An arginine stands out at this site on N-acetylmuramoyl-L-alanine amidase from Bdelloidea, sharing a positively charged loop with two lysines. Facing it is a helical minibinder of 68 residues. All structures and outcomes here are computed, not measured.

Target sequence: MLTGLAGILRGAGLNVVEVAGWKTRGHGVMASVKGIVVHHTAGPKTGDYPSLAVVRDGTSSLAGPLAQLGLGRSGTWFVIAAGRCYHAGSTINDSIYGNSNAIGIEAEGVGLPATESGHAHWPEAQYQSYVKGVKALQKAYRVPTARVLGHKEAAVPKGRKIDPNFSMAEFRAKLG

Starting binder: DDEEDEDLRILRRALRLEIAYYREVYGSDPAGRRLYRNYRRAADYALDSLRSMSAEDFRREIRPFLIA

Predicted complex (target, then binder):
């Protein structure tokens, strides 16, 4: 159980909401933290984090929690689950990017256009908070930048997942 | 709109791959087969509707199959 998540993000100077029950929420314990998989919610056009209930509780076809962390349009982080979350599905290397081995982050975004060369449709405050939060998690769990993937990069077969729609090359460059 | 057509092409392909993935993951288990059939019915409706959806309708009708 990753009970240090809220402290890691607050220690980086970020705004954090601890979602009630997060310390015990999950599909069991994480086996390790080897990678970080970043996502977009495909959520509503407006609101800070309107997808919270879906990420926490899941859908009719996939039981929640669906990610450990959410990120609102204001740049506020939501700590949703300390345990294993159903975010990755089958990946290029499940021992690094699978649900038991990777932190999943669901940032609120429509996800259109499906592919961007930058991050034009992401509020700058949210995008900078995404970068800062991932850097803090990388430091805490010793995750190299090469193991910070978009779901579109991690998922198999190629093309099955399209998130996040922003440029992962730019995102990793900002991580350093 | 060429950008919107490209988006629909990408999303349609992704949804078809996700349907095939759900079949592989759930298809050998009795409870999983019911889940897959319910998912497939909703997803087939979404795929059939993709060309006629507004962007807002697309997010409302398709999004439940794309999150996570």

That arginine is the target's Arg160, met by Leu17, Glu18 and Tyr21 of the binder's first helix. The binder's third helix lies against target Ala42, and its tail reaches target Glu106 and Lys161. Each mutant is made from the working design, the best one so far.

## Y39D

Tyr39, in the binder's second helix, only grazes target Ser61. Does Y39D weaken or strengthen the predicted grip?

It strengthens it, and the mutant becomes the working design. Asp39 hydrogen-bonds to target Ser60 and to Ser61's side chain and backbone. A short carboxylate plausibly suits this polar loop better than a bulky ring.

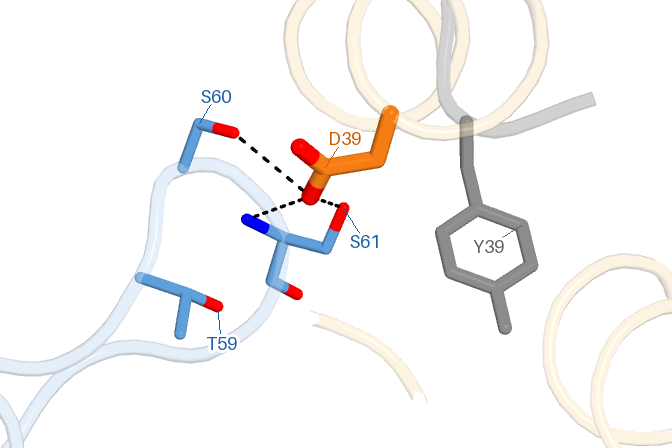
Y39D beside target Thr59, Ser60 and Ser61, with the old side chain gray, the new one orange and target residues blue. Dashes in these pictures mark polar contacts in a single prediction; the description keeps to bonds found in a majority of the models.

## Y21N and R59W

Binder Tyr21 hydrogen-bonds to target Ser90's backbone and rests against Arg160. In the third helix, Arg59 bonds to the backbones of target Ala42 and Gly43 and touches Val110 and Leu112. Would Y21N with R59W tighten or loosen the grip?

The pair is predicted to loosen it greatly and is dropped. Asn21 touches only target Pro157, and Trp59 only Leu112. Both positions lose their hydrogen bonds, so either could be responsible.

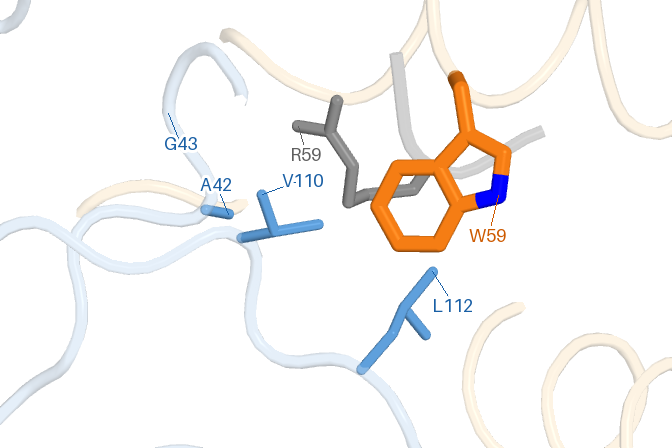
R59W with target Ala42, Gly43, Val110 and Leu112.

## A14S

Ala14, in the first helix, lightly contacts target Gly159, Arg160 and Ile162. How does A14S stack up against the working design on predicted binding?

It falls far behind, although Ser14 hydrogen-bonds to target Arg160's backbone. Binder Asp39 and Pro64 lose contacts elsewhere. Perhaps the hydroxyl crowds a close fit and shifts the binder.

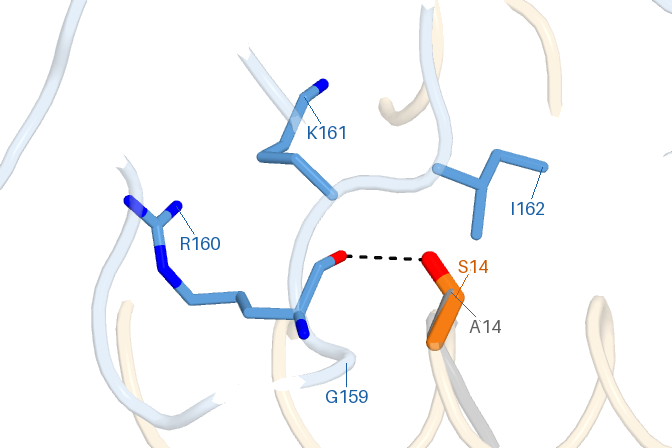
A14S with target Gly159, Arg160, Lys161 and Ile162.

## A68Y

The binder's terminal Ala68 sits against target Leu66, its backbone bonded to target Glu106 and Lys161. Is A68Y harmful or helpful?

Very harmful, the prediction suggests. Tyr68 cannot be placed reliably, so its contacts are unknown. The ring may be too large for the space around the tail.

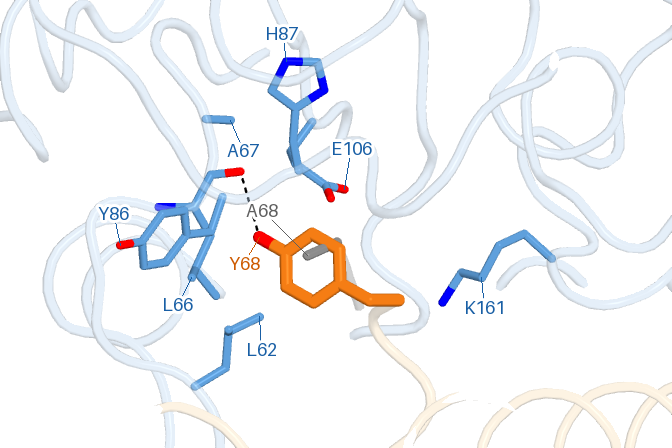
A68Y with target Leu66, Tyr86, His87, Glu106 and Lys161.

## Y22R and Y45R

Tyr22, in the first helix, brushes target Leu62, while Tyr45, in the second, has no lasting target contact. Do Y22R and Y45R together weaken or strengthen the modelled grip?

They strengthen it, and both are kept. Arg22 only grazes target Ser61, and Arg45 stays clear. Binder Arg59 gains contact with target Pro44, while Asp39 loses some hydrogen bonds. These contacts do not explain the gain.

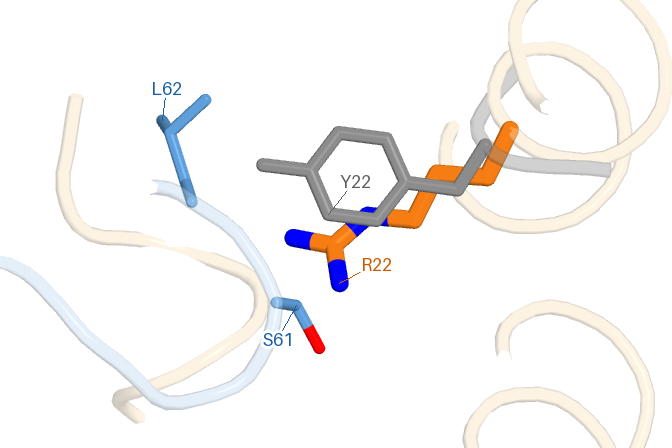
Y22R with target Ser61 and Leu62.

## L50S and I67Y

Leu50, in the second helix, makes no steady target contact, and Ile67, in the tail, leans on target Val54. Would L50S with I67Y tighten or loosen the grip?

They are predicted to tighten it, and both carry forward. Ser50 stays off the interface. Tyr67 contacts target Val54 and Leu66, hydrogen-bonds to Thr41's backbone, and bonds through its own backbone to Lys161. Binder Glu18 and Glu56 gain salt bridges to target Lys161 and Lys45, respectively. These additions may help, but neither mutation can be credited alone.

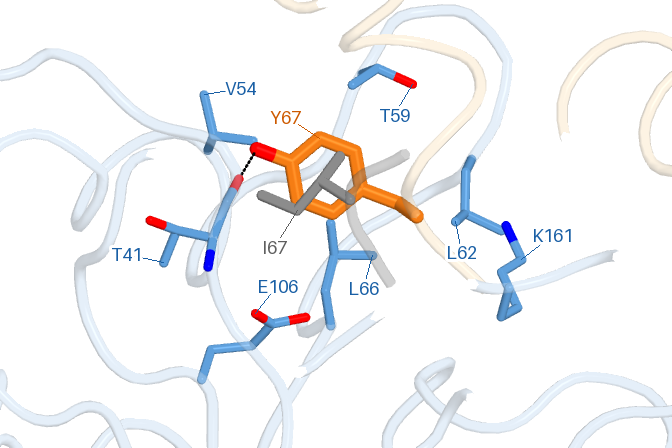
I67Y with target Thr41, Val54, Leu66 and Lys161.

## Y21H and R59W

Binder Tyr21 hydrogen-bonds to target Ser90 and lies against Arg160, while binder Arg59 bonds to target Ala42's backbone and touches Val110. How does Y21H with R59W compare on predicted binding?

It is far behind the working design. His21 keeps contact with target Arg160 but loses Ser90. Trp59 rests on target Ala42 and bonds to Val110's backbone. Histidine may be too short, tryptophan too bulky, or both.

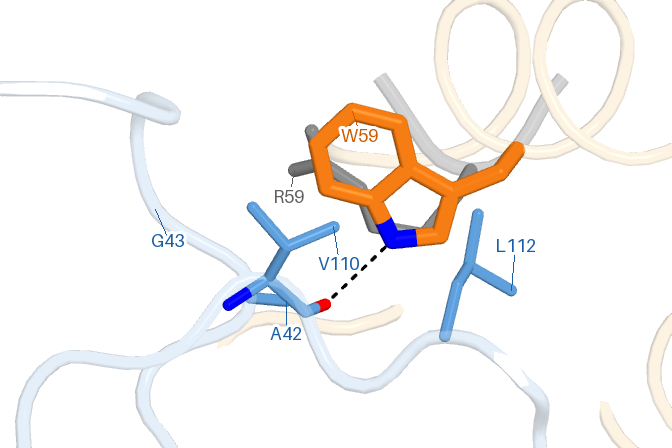
R59W beside target Ala42, Gly43, Val110 and Leu112.

## Y67N

Binder Tyr67 touches target Val54 and Leu66 and hydrogen-bonds to Thr41 and Lys161. Is Y67N harmful or helpful?

Neither, by the prediction, so Tyr67 stays. Asn67 only skims those residues, while the backbone of binder Ala68 picks up a bond to target Lys161. The ring appears dispensable despite its contacts.

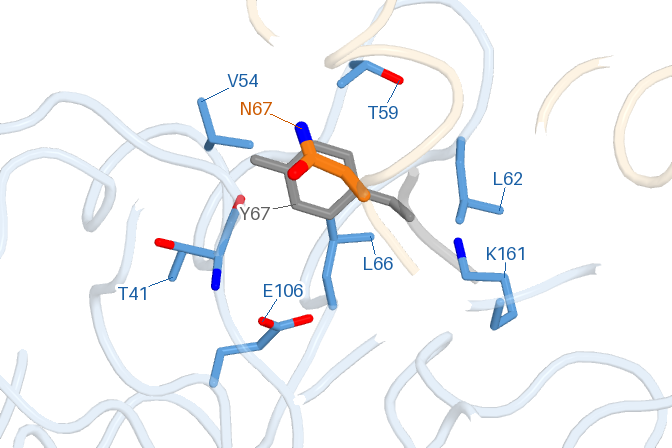
Y67N with target Thr41, Val54, Leu66 and Lys161.

## R13S

Arg13, in the first helix, hydrogen-bonds to target Lys158's backbone. Does R13S weaken or strengthen the grip?

The computed grip is essentially unchanged, and Arg13 remains. Ser13 has no lasting target contact, suggesting that the lost bond is worth little, perhaps because it brings a positive charge near a positive loop.

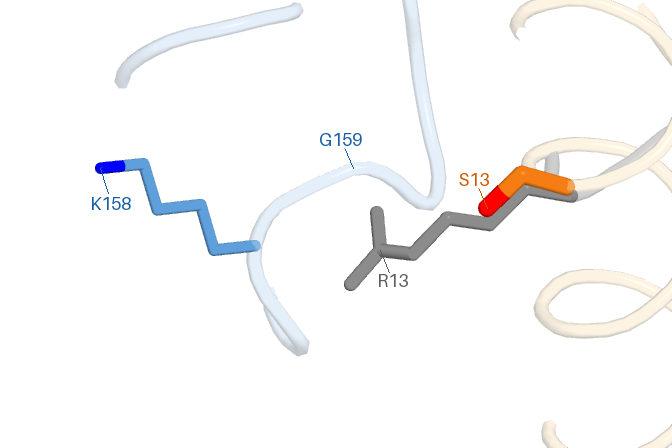
R13S with target Lys158 and Gly159.

## E18W and R63M

Binder Glu18 forms salt bridges with target Arg160 and Lys161. Arg63, in the third helix, hydrogen-bonds to target Ser51 and the backbones of Thr41 and Ala42. Would E18W with R63M tighten or loosen the predicted grip?

They would loosen it sharply. Trp18 merely grazes target Arg160, and Met63 only rests against Ala42. Losing the charge pairing, the hydrogen bonds or both probably accounts for the drop.

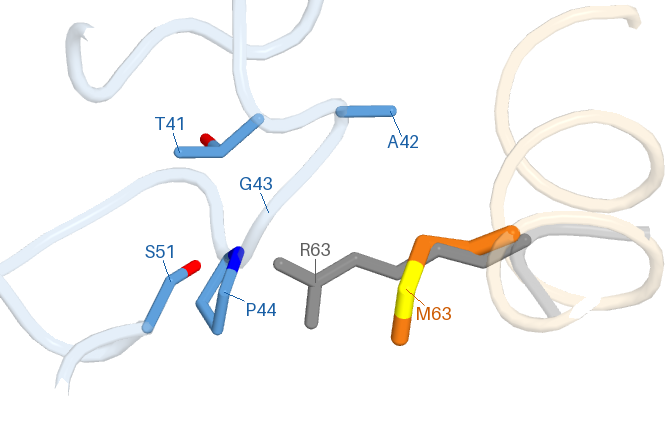
R63M with target Thr41, Ala42 and Ser51.

## D48R

Asp48, in the second helix, has no stable target contact. Where does D48R stand against the working design on modelled binding?

It is roughly level and is not kept. Arg48 also stays off the target, which probably explains why reversing the charge matters so little.

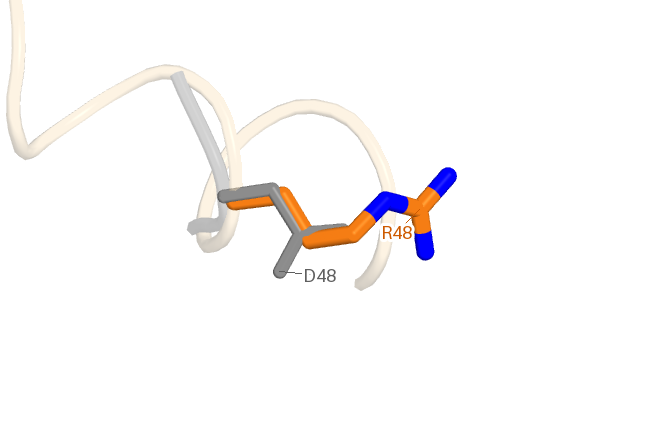
D48R, with no target residue near enough to draw.

## E18F and R63N

Binder Glu18 pairs with target Arg160 and Lys161, and binder Arg63 bonds to target Thr41, Ala42 and Ser51. Is E18F with R63N harmful or helpful?

It is predicted to be very harmful. Phe18 and Asn63 make only glancing contact with target Arg160 and Ala42, respectively. Phenylalanine cannot form salt bridges, and asparagine, though polar, seems too short to replace arginine. Their effects cannot be separated.

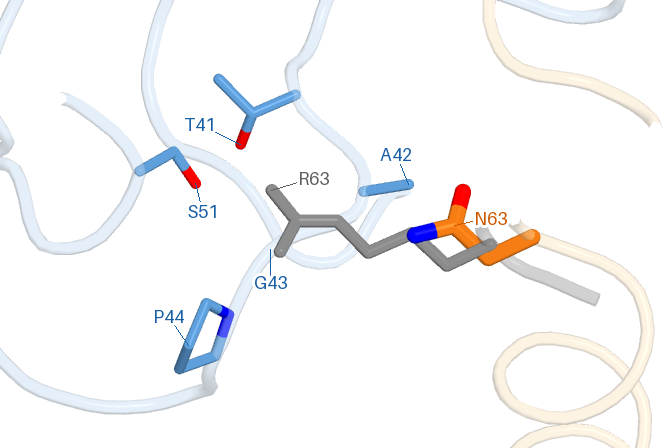
R63N with target Thr41, Ala42 and Ser51.

## E3I and E18Y

Glu3, early in the first helix, touches target Pro113, while Glu18 bridges to target Arg160 and Lys161. Do E3I and E18Y weaken or strengthen the computed grip?

They weaken it greatly. Ile3 still touches Pro113, but Tyr18 hardly reaches Arg160, and the backbones of binder Phe65 and Tyr67 release target Lys161. The lost salt bridges are the likelier cause, although E3I may contribute.

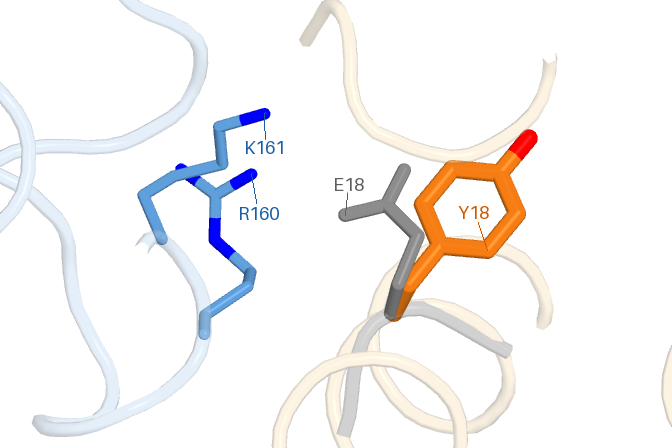
E18Y with target Arg160 and Lys161.

## Y26R and D57E

Tyr26, in the loop after the first helix, brushes target Ser61, and Asp57, in the third helix, lacks steady target contact. Would Y26R with D57E tighten or loosen the predicted grip?

Likely neither, and the pair is not adopted. Arg26 hydrogen-bonds to target Ser61's backbone, while Glu57 stays clear. A bond between loops may gain little over bonding to water.

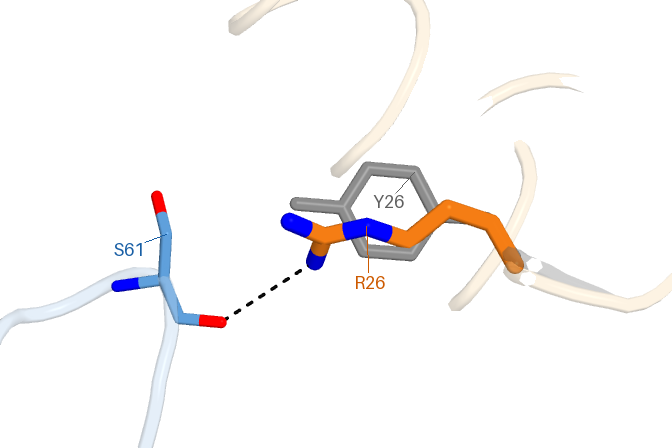
Y26R with target Ser61.

## E18R and E56L

Binder Glu18 pairs with target Arg160 and Lys161, and Glu56, in the third helix, with target Lys45. How does E18R with E56L stack up on predicted binding?

It trails far behind. Arg18 puts a positive charge beside target Arg160, and neighboring Tyr21 loses contacts with that arginine and Ser90's backbone. Leu56 trades a salt bridge for contact with target Leu112. Repulsion is a plausible cause, though E56L may share the blame.

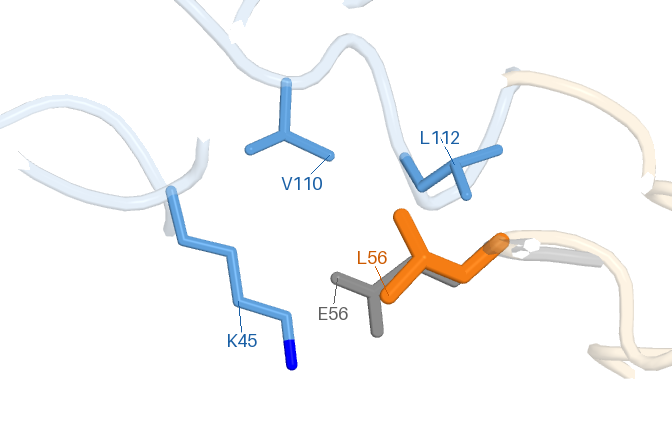
E56L with target Lys45, Val110 and Leu112.

## R59L and Y67I

Binder Arg59 bonds to target Ala42's backbone and touches Val110, while binder Tyr67 engages target Thr41, Val54, Leu66 and Lys161. Is R59L with Y67I harmful or helpful?

Helpful, according to the prediction, and both are kept. Leu59 nestles against target Ala42, Val110 and Leu112, while the restored Ile67 makes only light contacts. Leucine plausibly fits this nonpolar patch better than charged arginine or bulky tryptophan, but no mutant isolates that effect.

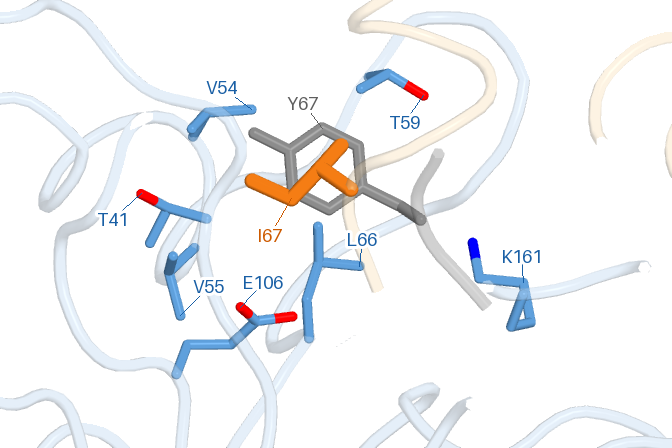
Y67I with target Thr41, Val54, Leu66 and Lys161.

## What the target wants

This last mutant is the best overall, with predicted binding far better than the starting design's. It carries Y22R, Y39D, Y45R, L50S and R59L.

Final sequence: DDEEDEDLRILRRALRLEIAYRREVYGSDPAGRRLYRNDRRAADRALDSSRSMSAEDFLREIRPFLIA

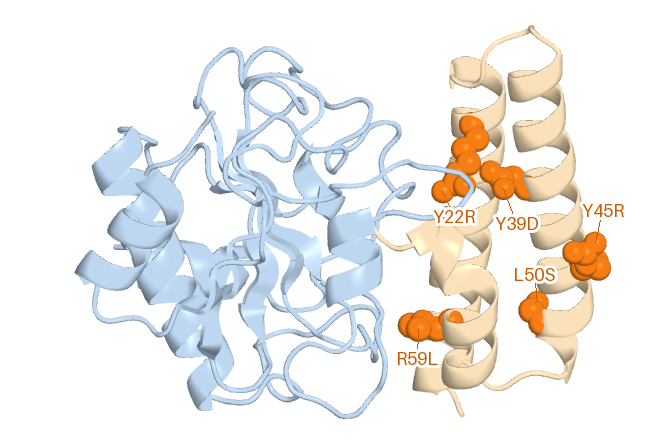
The final complex, with the target pale blue, the binder pale orange and side chains that differ from the start as orange spheres.

Along the target's Arg160 loop, the predictions favor a small Ala14, an acidic Glu18 and a Tyr21 that reaches target Ser90. On the binder's third helix, they favor a medium-sized nonpolar Leu59 and a long hydrogen-bond donor, Arg63, with Glu56 facing target Lys45. They also prefer aspartate to tyrosine at binder position 39, beside target Ser61, and a small terminal Ala68 whose backbone meets target Glu106 and Lys161. Binder positions 13, 26, 48, 57 and 67 appear tolerant of the changes tried.

The predictions argue most directly against enlarging Ala14 or Ala68. On the evidence of paired mutations only, they also disfavor aromatic or positive residues at binder position 18, shorter side chains at 21 or 63, and tryptophan at 59.